The target is a lasso peptide biosynthesis PqqD family chaperone from Actinomycetes.

Target sequence, whose residues carry no prefix: MSVSLAAHVTVVDTDGDAMVLLDERTGKYRQLNPTGALVLRLLLRGATAEDAAAALAERYPQAGAGAGEDVARLLGALRQAGLLRH

Starting antibody Fv, with heavy (H:) and light (L:) chains each numbered sequentially: VH: EVQLEESGGGLVTPGGSLRLSCAASGYTSSFNEMSWVRQTPEKRLEWVAFINQSGSRKSYPDTVKGRFTISRDDAKNTLYLQMSSLQSEDTAMYYCTREEVDGPLYWGRGTTLTVSS VL: QAVVTQESALTTSPGETVTLTCRSSTGAVTKIHPANWVQEKPDHLFTGLIGANNTRSAGVPVRFSGSLIGGKAALTITGAQTEDEAIYFCALQYGTNWVFGGGTKLTVL

Backbone model:
């Protein structure tokens, strides 16, 4: 149930709240905005999708009841991009 | 300001049981994850239990797994640690800790457990 | 299991800059295993100083800062004060598990 990065993906440290992922298969960088970075960071450290949604709703109140769908959408996008381990 | 106050520590014989409580107040964030951490007589810090925001996920190191149970009652703003089959190695000062999103750990003042053989 | 290693002791003087480090046996410390810094003062007083992403706790003096340097987590005290004499613990989070270092005794003379 835990979320992890694919073996070919590395986190590139940056200044600030954004997160940058390097896909070593393609050489492309992918930047997550602060909301995506928050969610992925929590999931990578073992939070559930429910916990990540709660944190998102607290930090960004306009997400509200839709925060769970936002987390699911982010996970789906990262899986479709091949950035998460199967 | 977040304040955490542990209680319930004491002297227990080996094999005994005890429940620790931690009252939380003063926080501005409802999202949090909480843990119990102990400091041994050798001054080493050891994590002993974790509970997520909803209480749906709990975890323990192998040294206490099966003997310790963490729980939370958010209506009472209280964290618990139920301990059983206590051994002399469990002697320590026990602290509850609270982590809010990306913040530092908040610590209580601790409560002492002594298991004398 | 990860082992977190810190300097056992450091000595500095008032007004000097000192940096404490925190290393993981499993590899470089990055933002995905965020470091927390905790200060222990006499009578078992623990104060969280720095959380993930260099977040300083409210009320913690600005002279305390956290960073990632050379694959290690670092706590820097810029302009150390005599009251900074304490034991400083680093904690790394691996999933739901916290792993603490052995602590650094900082002496300010």

All the structures here are computed rather than measured, so take every effect on binding as a prediction.

## Trial 1

We begin with tyrosine in place of H:Glu33 and aspartate in place of H:Glu99. Both glutamates form salt bridges with Arg45. The prediction puts this pair level with the starting design, which remains our baseline. H:Asp99 keeps its bridge, while H:Tyr33 rests against Arg45 and Ala47 and hydrogen-bonds to the Ala47 backbone. New packing may offset the lost charge pair.

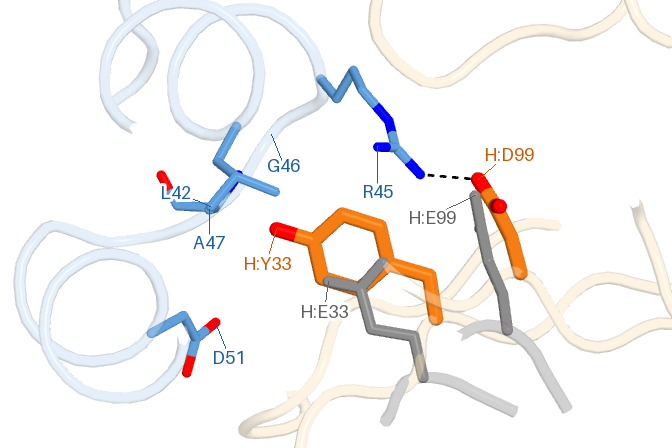
Tyrosine in place of H:Glu33 and aspartate in place of H:Glu99 near Arg45 and Ala47, with old side chains gray, new ones orange and target residues blue. Dashes in these pictures mark polar contacts in a single prediction; the text follows the consensus of the predictions, so the two can differ.

## Trial 2

Now we try phenylalanine in place of H:Glu33, the same Arg45 partner. Next to the baseline, this variant is predicted to bind far better, and we carry it forward. The ring lies against Leu42, Arg45 and Ala47, and nearby H:Phe31 gains contact with Leu42 and Ala47. H:Asn52 switches its hydrogen bond from Asp51 to the Gly46 backbone. Covering this largely nonpolar patch seems worth more than the salt bridge.

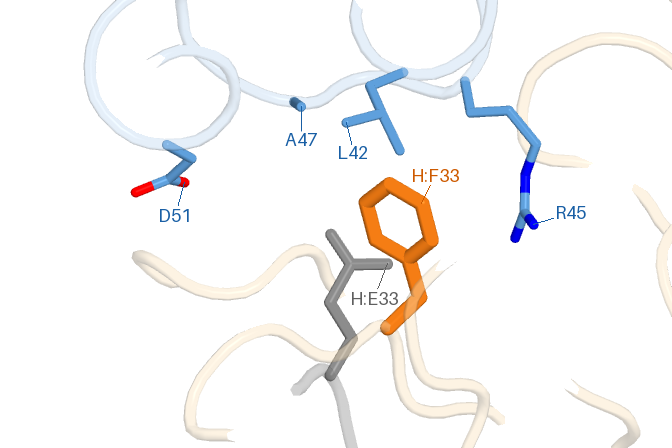
Phenylalanine in place of H:Glu33, with Leu42, Arg45 and Ala47.

## Trial 3

Next come threonine in place of H:Ser30, which grazes Glu58, and asparagine in place of H:Gln53, which leans on Asp51. With both mutations, the modelled complex weakens. H:Thr30 makes a backbone hydrogen bond to Glu58, and H:Asn53 still reaches Asp51. But H:Phe31 leaves Ala47 and H:Asn52 returns to Asp51, so the cost may lie in disturbing the neighbors.

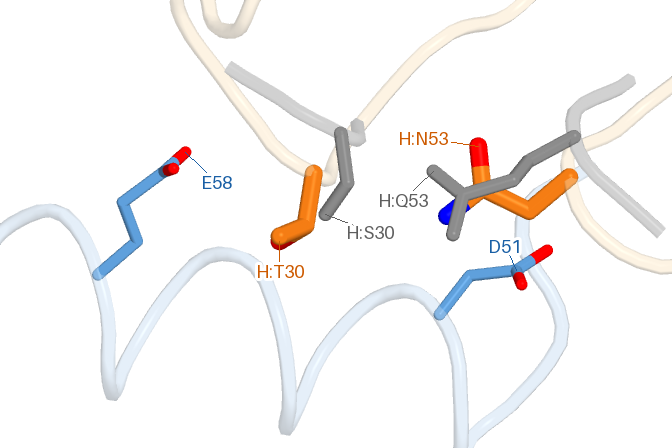
Threonine in place of H:Ser30 and asparagine in place of H:Gln53, with Asp51 and Glu58.

## Trial 4

Here we put tyrosine in place of H:Asp102, which pairs with Arg41 and Arg59, and arginine in place of L:Gly95, which skims Leu44 and Arg45. Predicted affinity goes down. H:Tyr102 contacts Leu38 and both arginines, hydrogen-bonding to Arg41, while L:Arg95 hydrogen-bonds to Ser2 and the Val3 backbone. These gains may not repay the lost salt bridges, though either mutation could be responsible.

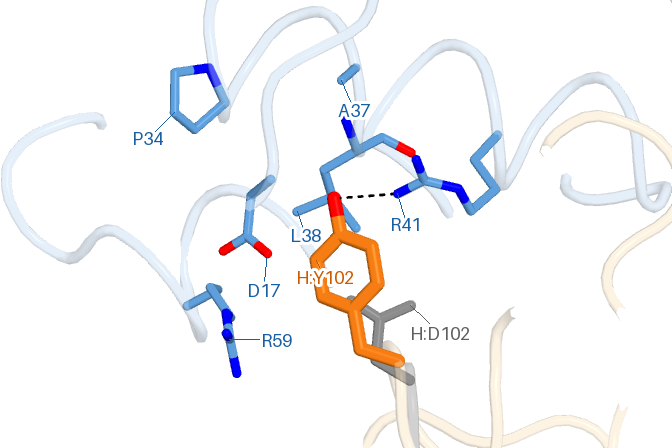
Tyrosine in place of H:Asp102, with Leu38, Arg41 and Arg59.

## Trial 5

Take asparagine in place of H:Ser29 and alanine in place of H:Asn52. The originals hydrogen-bond to Glu58 and the Gly46 backbone, respectively. In the model, these mutations undermine the interaction. H:Asn29 only brushes Glu58, H:Ala52 hardly reaches Asp51, and H:Phe31 loses Ala47. Either missing hydrogen bond could matter, and this trial alone cannot separate them.

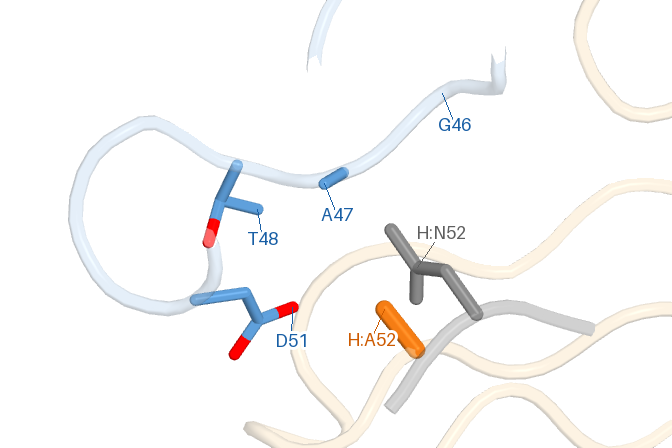
Alanine in place of H:Asn52, with Gly46, Ala47 and Asp51.

## Trial 6

We combine tryptophan in place of H:Phe50, aspartate in place of H:Val101 and glycine in place of H:Asp102. The old residues graze Arg45, sit against Leu38, and bridge to Arg41 and Arg59, respectively. The prediction places this variant below the baseline. H:Trp50 covers Arg45 and Gly46, H:Asp101 takes over both bridges, and H:Gly102 makes no lasting contact. With the charge pairs preserved, suspicion falls on the lost Leu38 packing or the bulkier ring.

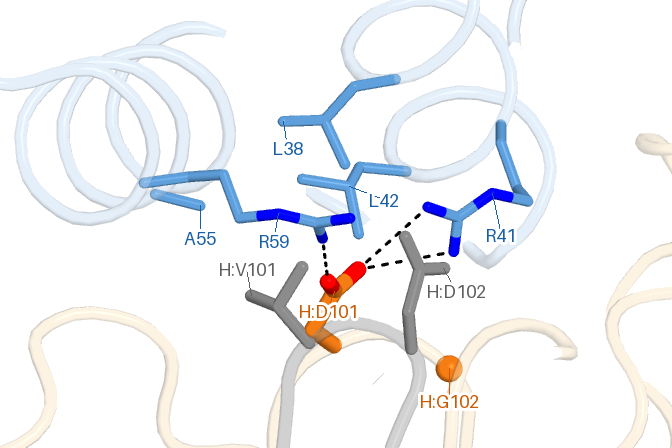
Aspartate in place of H:Val101 and glycine in place of H:Asp102, with Leu38, Arg41 and Arg59.

## Trial 7

This trial has lysine in place of H:Ser30, asparagine in place of H:Phe33 and leucine in place of L:Lys31. The serine skims Glu58, and the ring covers Leu42, Arg45 and Ala47. L:Lys31 lies along Asp13, with hydrogen bonds there and to the backbone of Thr14, Gly16 and Ala18. Next to the baseline, predicted binding is far worse. H:Lys30 still only skims Glu58, H:Asn33 hydrogen-bonds to the Arg45 backbone, and L:Leu31 just grazes Met19. Losing a nonpolar patch and a polar network together probably explains the drop.

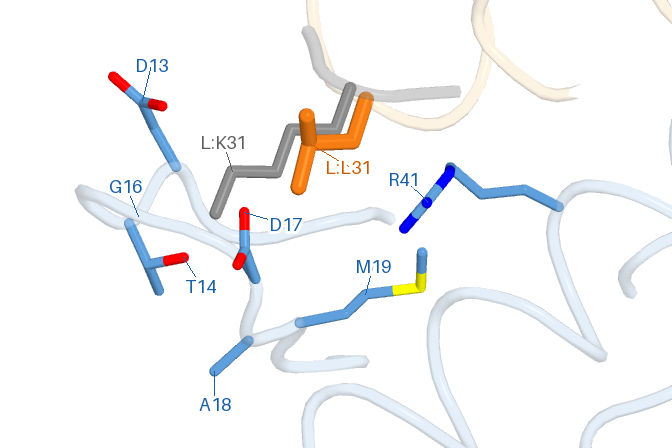
Leucine in place of L:Lys31, with Asp13, Thr14, Gly16, Ala18 and Met19.

## Trial 8

Consider methionine in place of L:Ile32, which nestles against Val11, Met19 and Leu44. The modelled complex holds together about as before, so we keep the baseline. L:Met32 retains Val11 and trades the other two for Leu5, apparently one nonpolar fit for another.

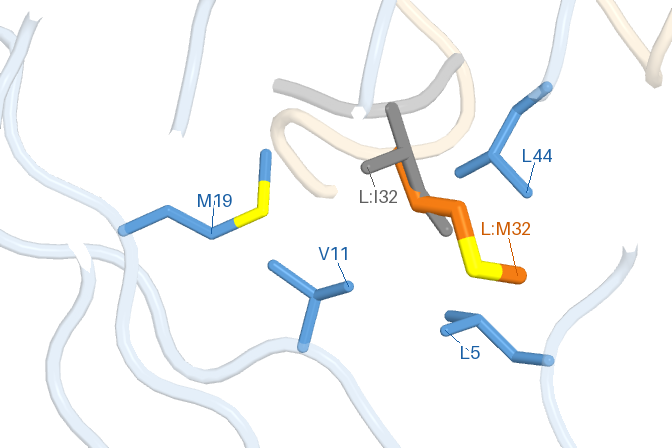
Methionine in place of L:Ile32, with Leu5, Val11, Met19 and Leu44.

## Trial 9

We return to asparagine in place of H:Ser29, the Glu58 partner, this time alone. Predicted affinity stays about the same, and the baseline stands. The hydrogen bond fades, while L:Thr96 and L:Trp98 pick up contacts with Arg45. That bond looks dispensable, which points to alanine in place of H:Asn52 as the likelier cost in trial 5.

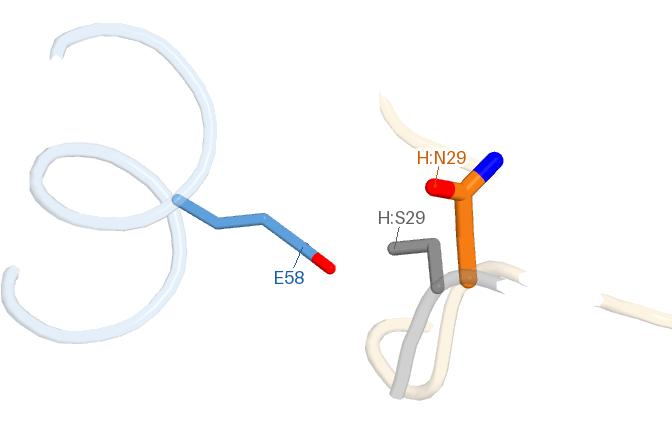
Asparagine in place of H:Ser29, with Glu58.

## Trial 10

Now comes arginine in place of L:Lys31, which engages Asp13, Thr14, Gly16 and Ala18. The predicted interaction is essentially undisturbed, and we keep lysine. L:Arg31 gives up Asp13 and Thr14 but still hydrogen-bonds to the backbone of Gly16 and Ala18. Either long, positive side chain seems to suit this acidic stretch.

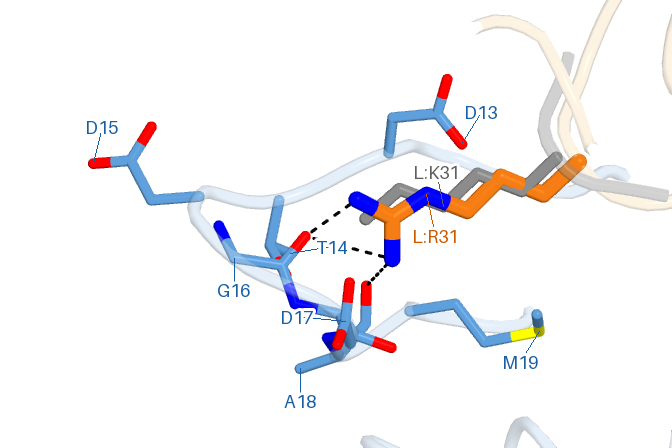
Arginine in place of L:Lys31, with Asp13, Thr14, Gly16 and Ala18.

## Trial 11

We pair leucine in place of H:Phe50 with tyrosine in place of H:Arg57. The originals make only glancing contact, the first with Arg45 and the second with Ser2 and Gly46. The prediction puts the pair below the baseline. Yet H:Leu50 settles against Arg45, and H:Tyr57 against Ser2 and Gly46. These closer contacts do not explain the decline.

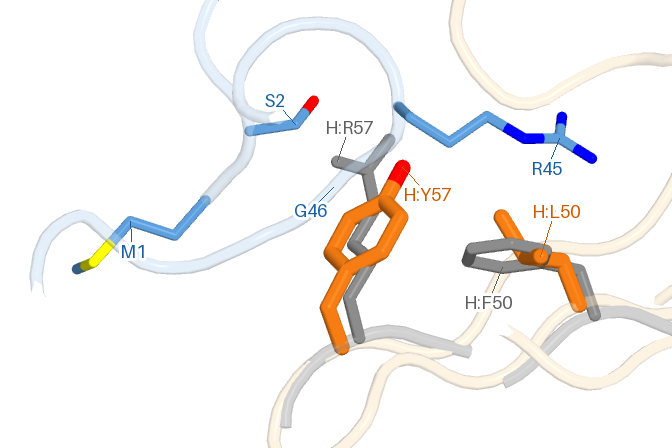
Leucine in place of H:Phe50 and tyrosine in place of H:Arg57, with Ser2, Arg45 and Gly46.

## Trial 12

Here we have valine in place of H:Phe33, serine in place of H:Phe50 and glutamine in place of H:Glu99. All three originals meet Arg45, through packing, a light touch and a salt bridge, respectively. Next to the baseline, this variant is expected to bind far worse. H:Val33 scarcely reaches Arg45, H:Ser50 loses steady contact, and H:Gln99 offers only a hydrogen bond. Taking both nonpolar cover and a countercharge from Arg45 is the likely cause.

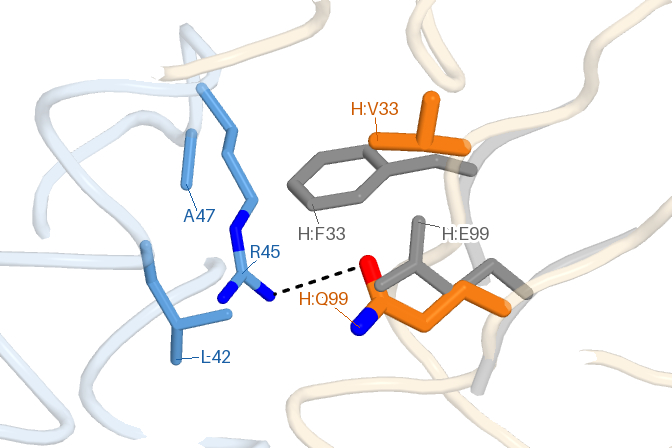
Valine in place of H:Phe33 and glutamine in place of H:Glu99, with Leu42, Arg45 and Ala47.

## Trial 13

Next are glutamate in place of H:Ser30, leucine in place of H:Phe33 and threonine in place of H:Ser54. The serines brush Glu58 and the Thr48 and Asp51 pair, respectively, while the ring covers its usual patch. Owing to this combination, the modelled complex weakens. H:Glu30 makes a backbone hydrogen bond to Glu58, but H:Leu33 only skims Arg45, and H:Thr54 only skims Asp51. Lost packing may contribute, as may placing one glutamate near another.

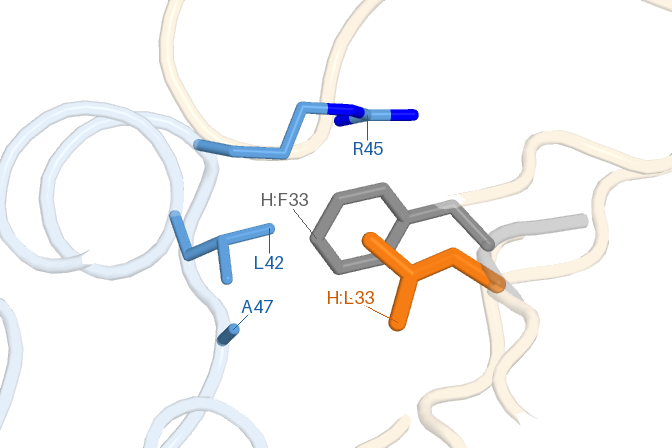
Leucine in place of H:Phe33, with Leu42, Arg45 and Ala47.

## Trial 14

We try arginine in place of H:Ser29, which hydrogen-bonds to Glu58, and isoleucine in place of H:Phe33, which covers Leu42, Arg45 and Ala47. Predicted affinity stays about the same, so the baseline holds. H:Arg29 lies against Glu58, H:Ile33 keeps the Arg45 packing, and H:Ser30 and H:Arg57 gain hydrogen bonds. A ring may therefore not be essential, although those other contacts could be compensating.

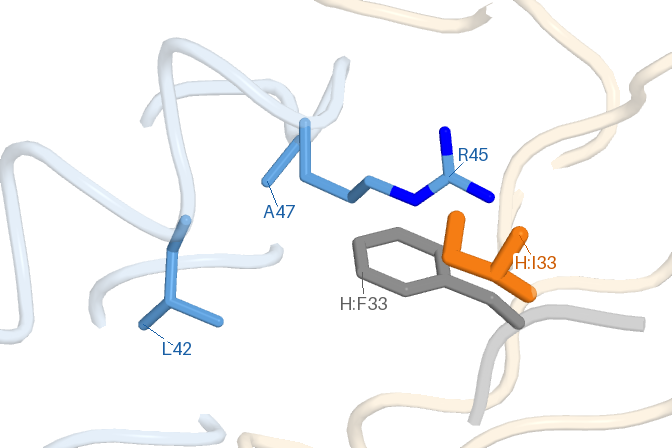
Isoleucine in place of H:Phe33, with Leu42, Arg45 and Ala47.

## Trial 15

Now take isoleucine in place of H:Val101, threonine in place of L:Ile32 and aspartate in place of L:Pro34. The valine contacts Leu38, L:Ile32 contacts Val11, Met19 and Leu44, and the proline has no lasting partner. In the model, the interaction is reinforced, and all three mutations join the baseline. H:Ile101 adds Ala55, L:Thr32 keeps the same neighbors, and L:Asp34 forms a salt bridge with Arg45. The extra packing and new charge pair are both plausible contributors.

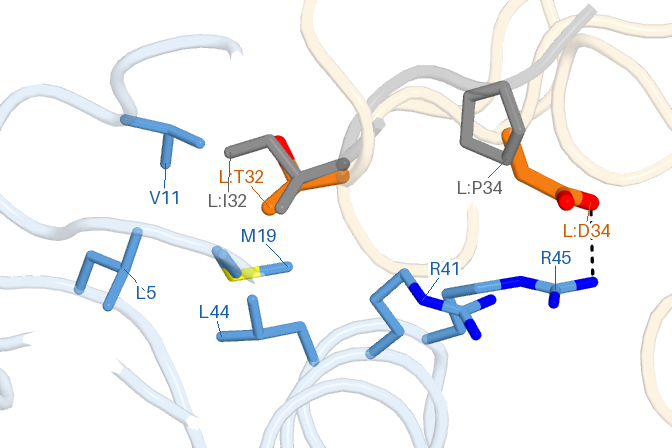
Threonine in place of L:Ile32 and aspartate in place of L:Pro34, with Val11, Met19, Leu44 and Arg45.

## Trial 16

We add a single hydroxyl with tyrosine in place of H:Phe33, which now rests on Arg45 and Ala47. The prediction places it far below the baseline. H:Tyr33 keeps that packing and hydrogen-bonds to the backbone of Leu42 and Ala47, but H:Ile101 loses Leu38 and H:Ser54 loses its bond to Asp51. Accommodating the hydroxyl may cost more than its bonds return, which would also fit tyrosine bringing no gain in trial 1.

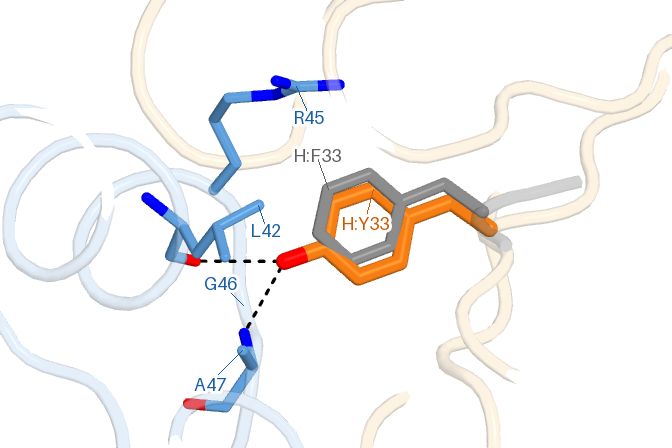
Tyrosine in place of H:Phe33, with Leu42, Arg45 and Ala47.

## Trial 17

Consider glutamate in place of L:Asp34, which lies against Arg45 and pairs with its charge. Next to the baseline, it is predicted to bind about equally well, so aspartate stays. The longer side chain bridges to Arg41 as well as Arg45. Perhaps the negative charge matters more than its reach.

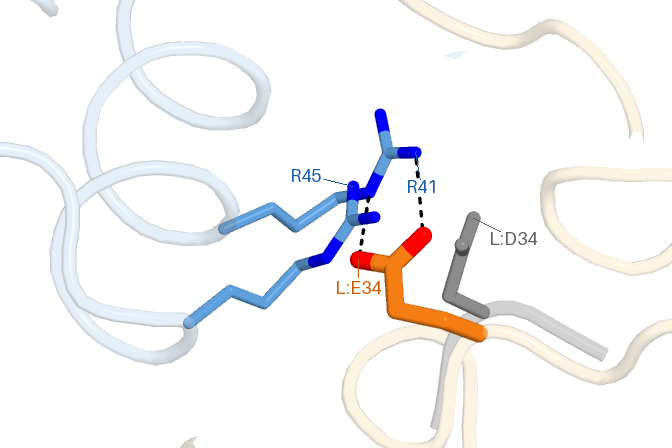
Glutamate in place of L:Asp34, with Arg41 and Arg45.

## Trial 18

Here are threonine in place of H:Ser30, now hydrogen-bonded to Glu58, and alanine in place of L:Asn53, which has no steady partner on the target. With these mutations, the modelled complex strengthens, and we keep both. H:Thr30 only grazes Glu58, and L:Ala53 stays clear of the target. Elsewhere, L:Lys31 trades its bonds to Thr14 and Gly16 for packing on Asp13 and a salt bridge with Asp17. That shift may help, but the mutated residues' own contacts do not explain the gain.

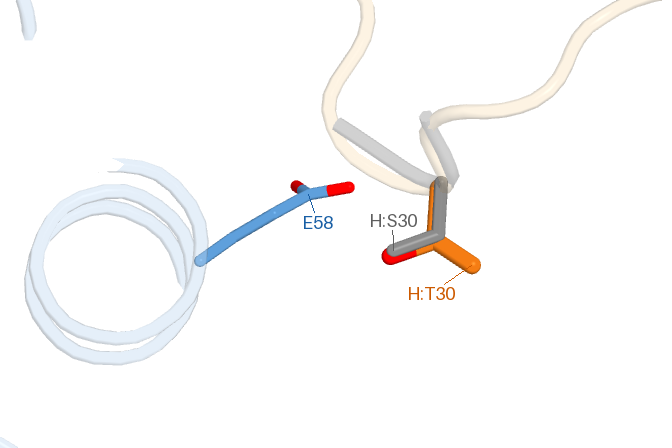
Threonine in place of H:Ser30, with Glu58.

## What this target wants

The best design overall carries H:Thr30, H:Phe33, H:Ile101, L:Thr32, L:Asp34 and L:Ala53. It is predicted to bind far better than the starting design, with a confidently modelled interface.

Final sequences: VH: EVQLEESGGGLVTPGGSLRLSCAASGYTSTFNFMSWVRQTPEKRLEWVAFINQSGSRKSYPDTVKGRFTISRDDAKNTLYLQMSSLQSEDTAMYYCTREEIDGPLYWGRGTTLTVSS VL: QAVVTQESALTTSPGETVTLTCRSSTGAVTKTHDANWVQEKPDHLFTGLIGAANTRSAGVPVRFSGSLIGGKAALTITGAQTEDEAIYFCALQYGTNWVFGGGTKLTVL

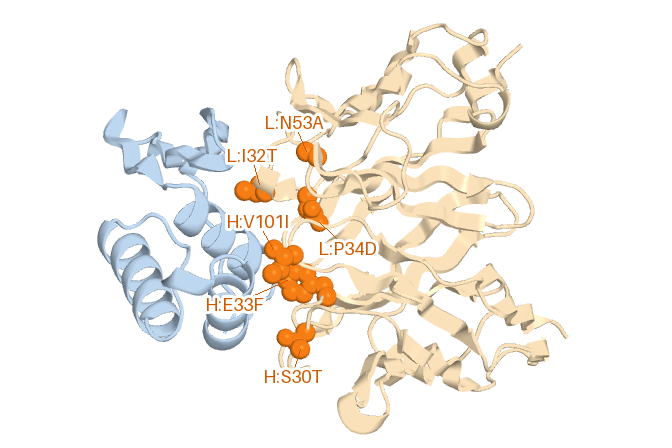
The whole final complex, with the target pale blue, the binder pale orange and side chains that differ from the start as orange spheres.

The predictions favor surrounding Arg45 with both nonpolar cover and negative charge. Phenylalanine at H:33 is the clearest single gain, while H:Glu99 and L:Asp34 supply the charge and L:Gln93 adds a hydrogen bond. Nearby, H:Phe31 and H:Ile101 cover Leu42, Ala47, Ala55 and Leu38 between them, and H:Asp102 pairs with Arg41.

Farther out, the models favor a hydrogen-bonding side chain at H:52, lysine or arginine at L:31 near Asp13 and Asp17, and something at L:32 that can pack against Val11. The hydrogen bonds to Glu58 appear optional.

Above all, the predictions argue against tyrosine at H:33. Small or polar residues there, and removing the charge at H:99 or H:102, also look unfavorable, although that evidence comes from combined mutations. Extra contacts alone are no assurance of better predicted binding.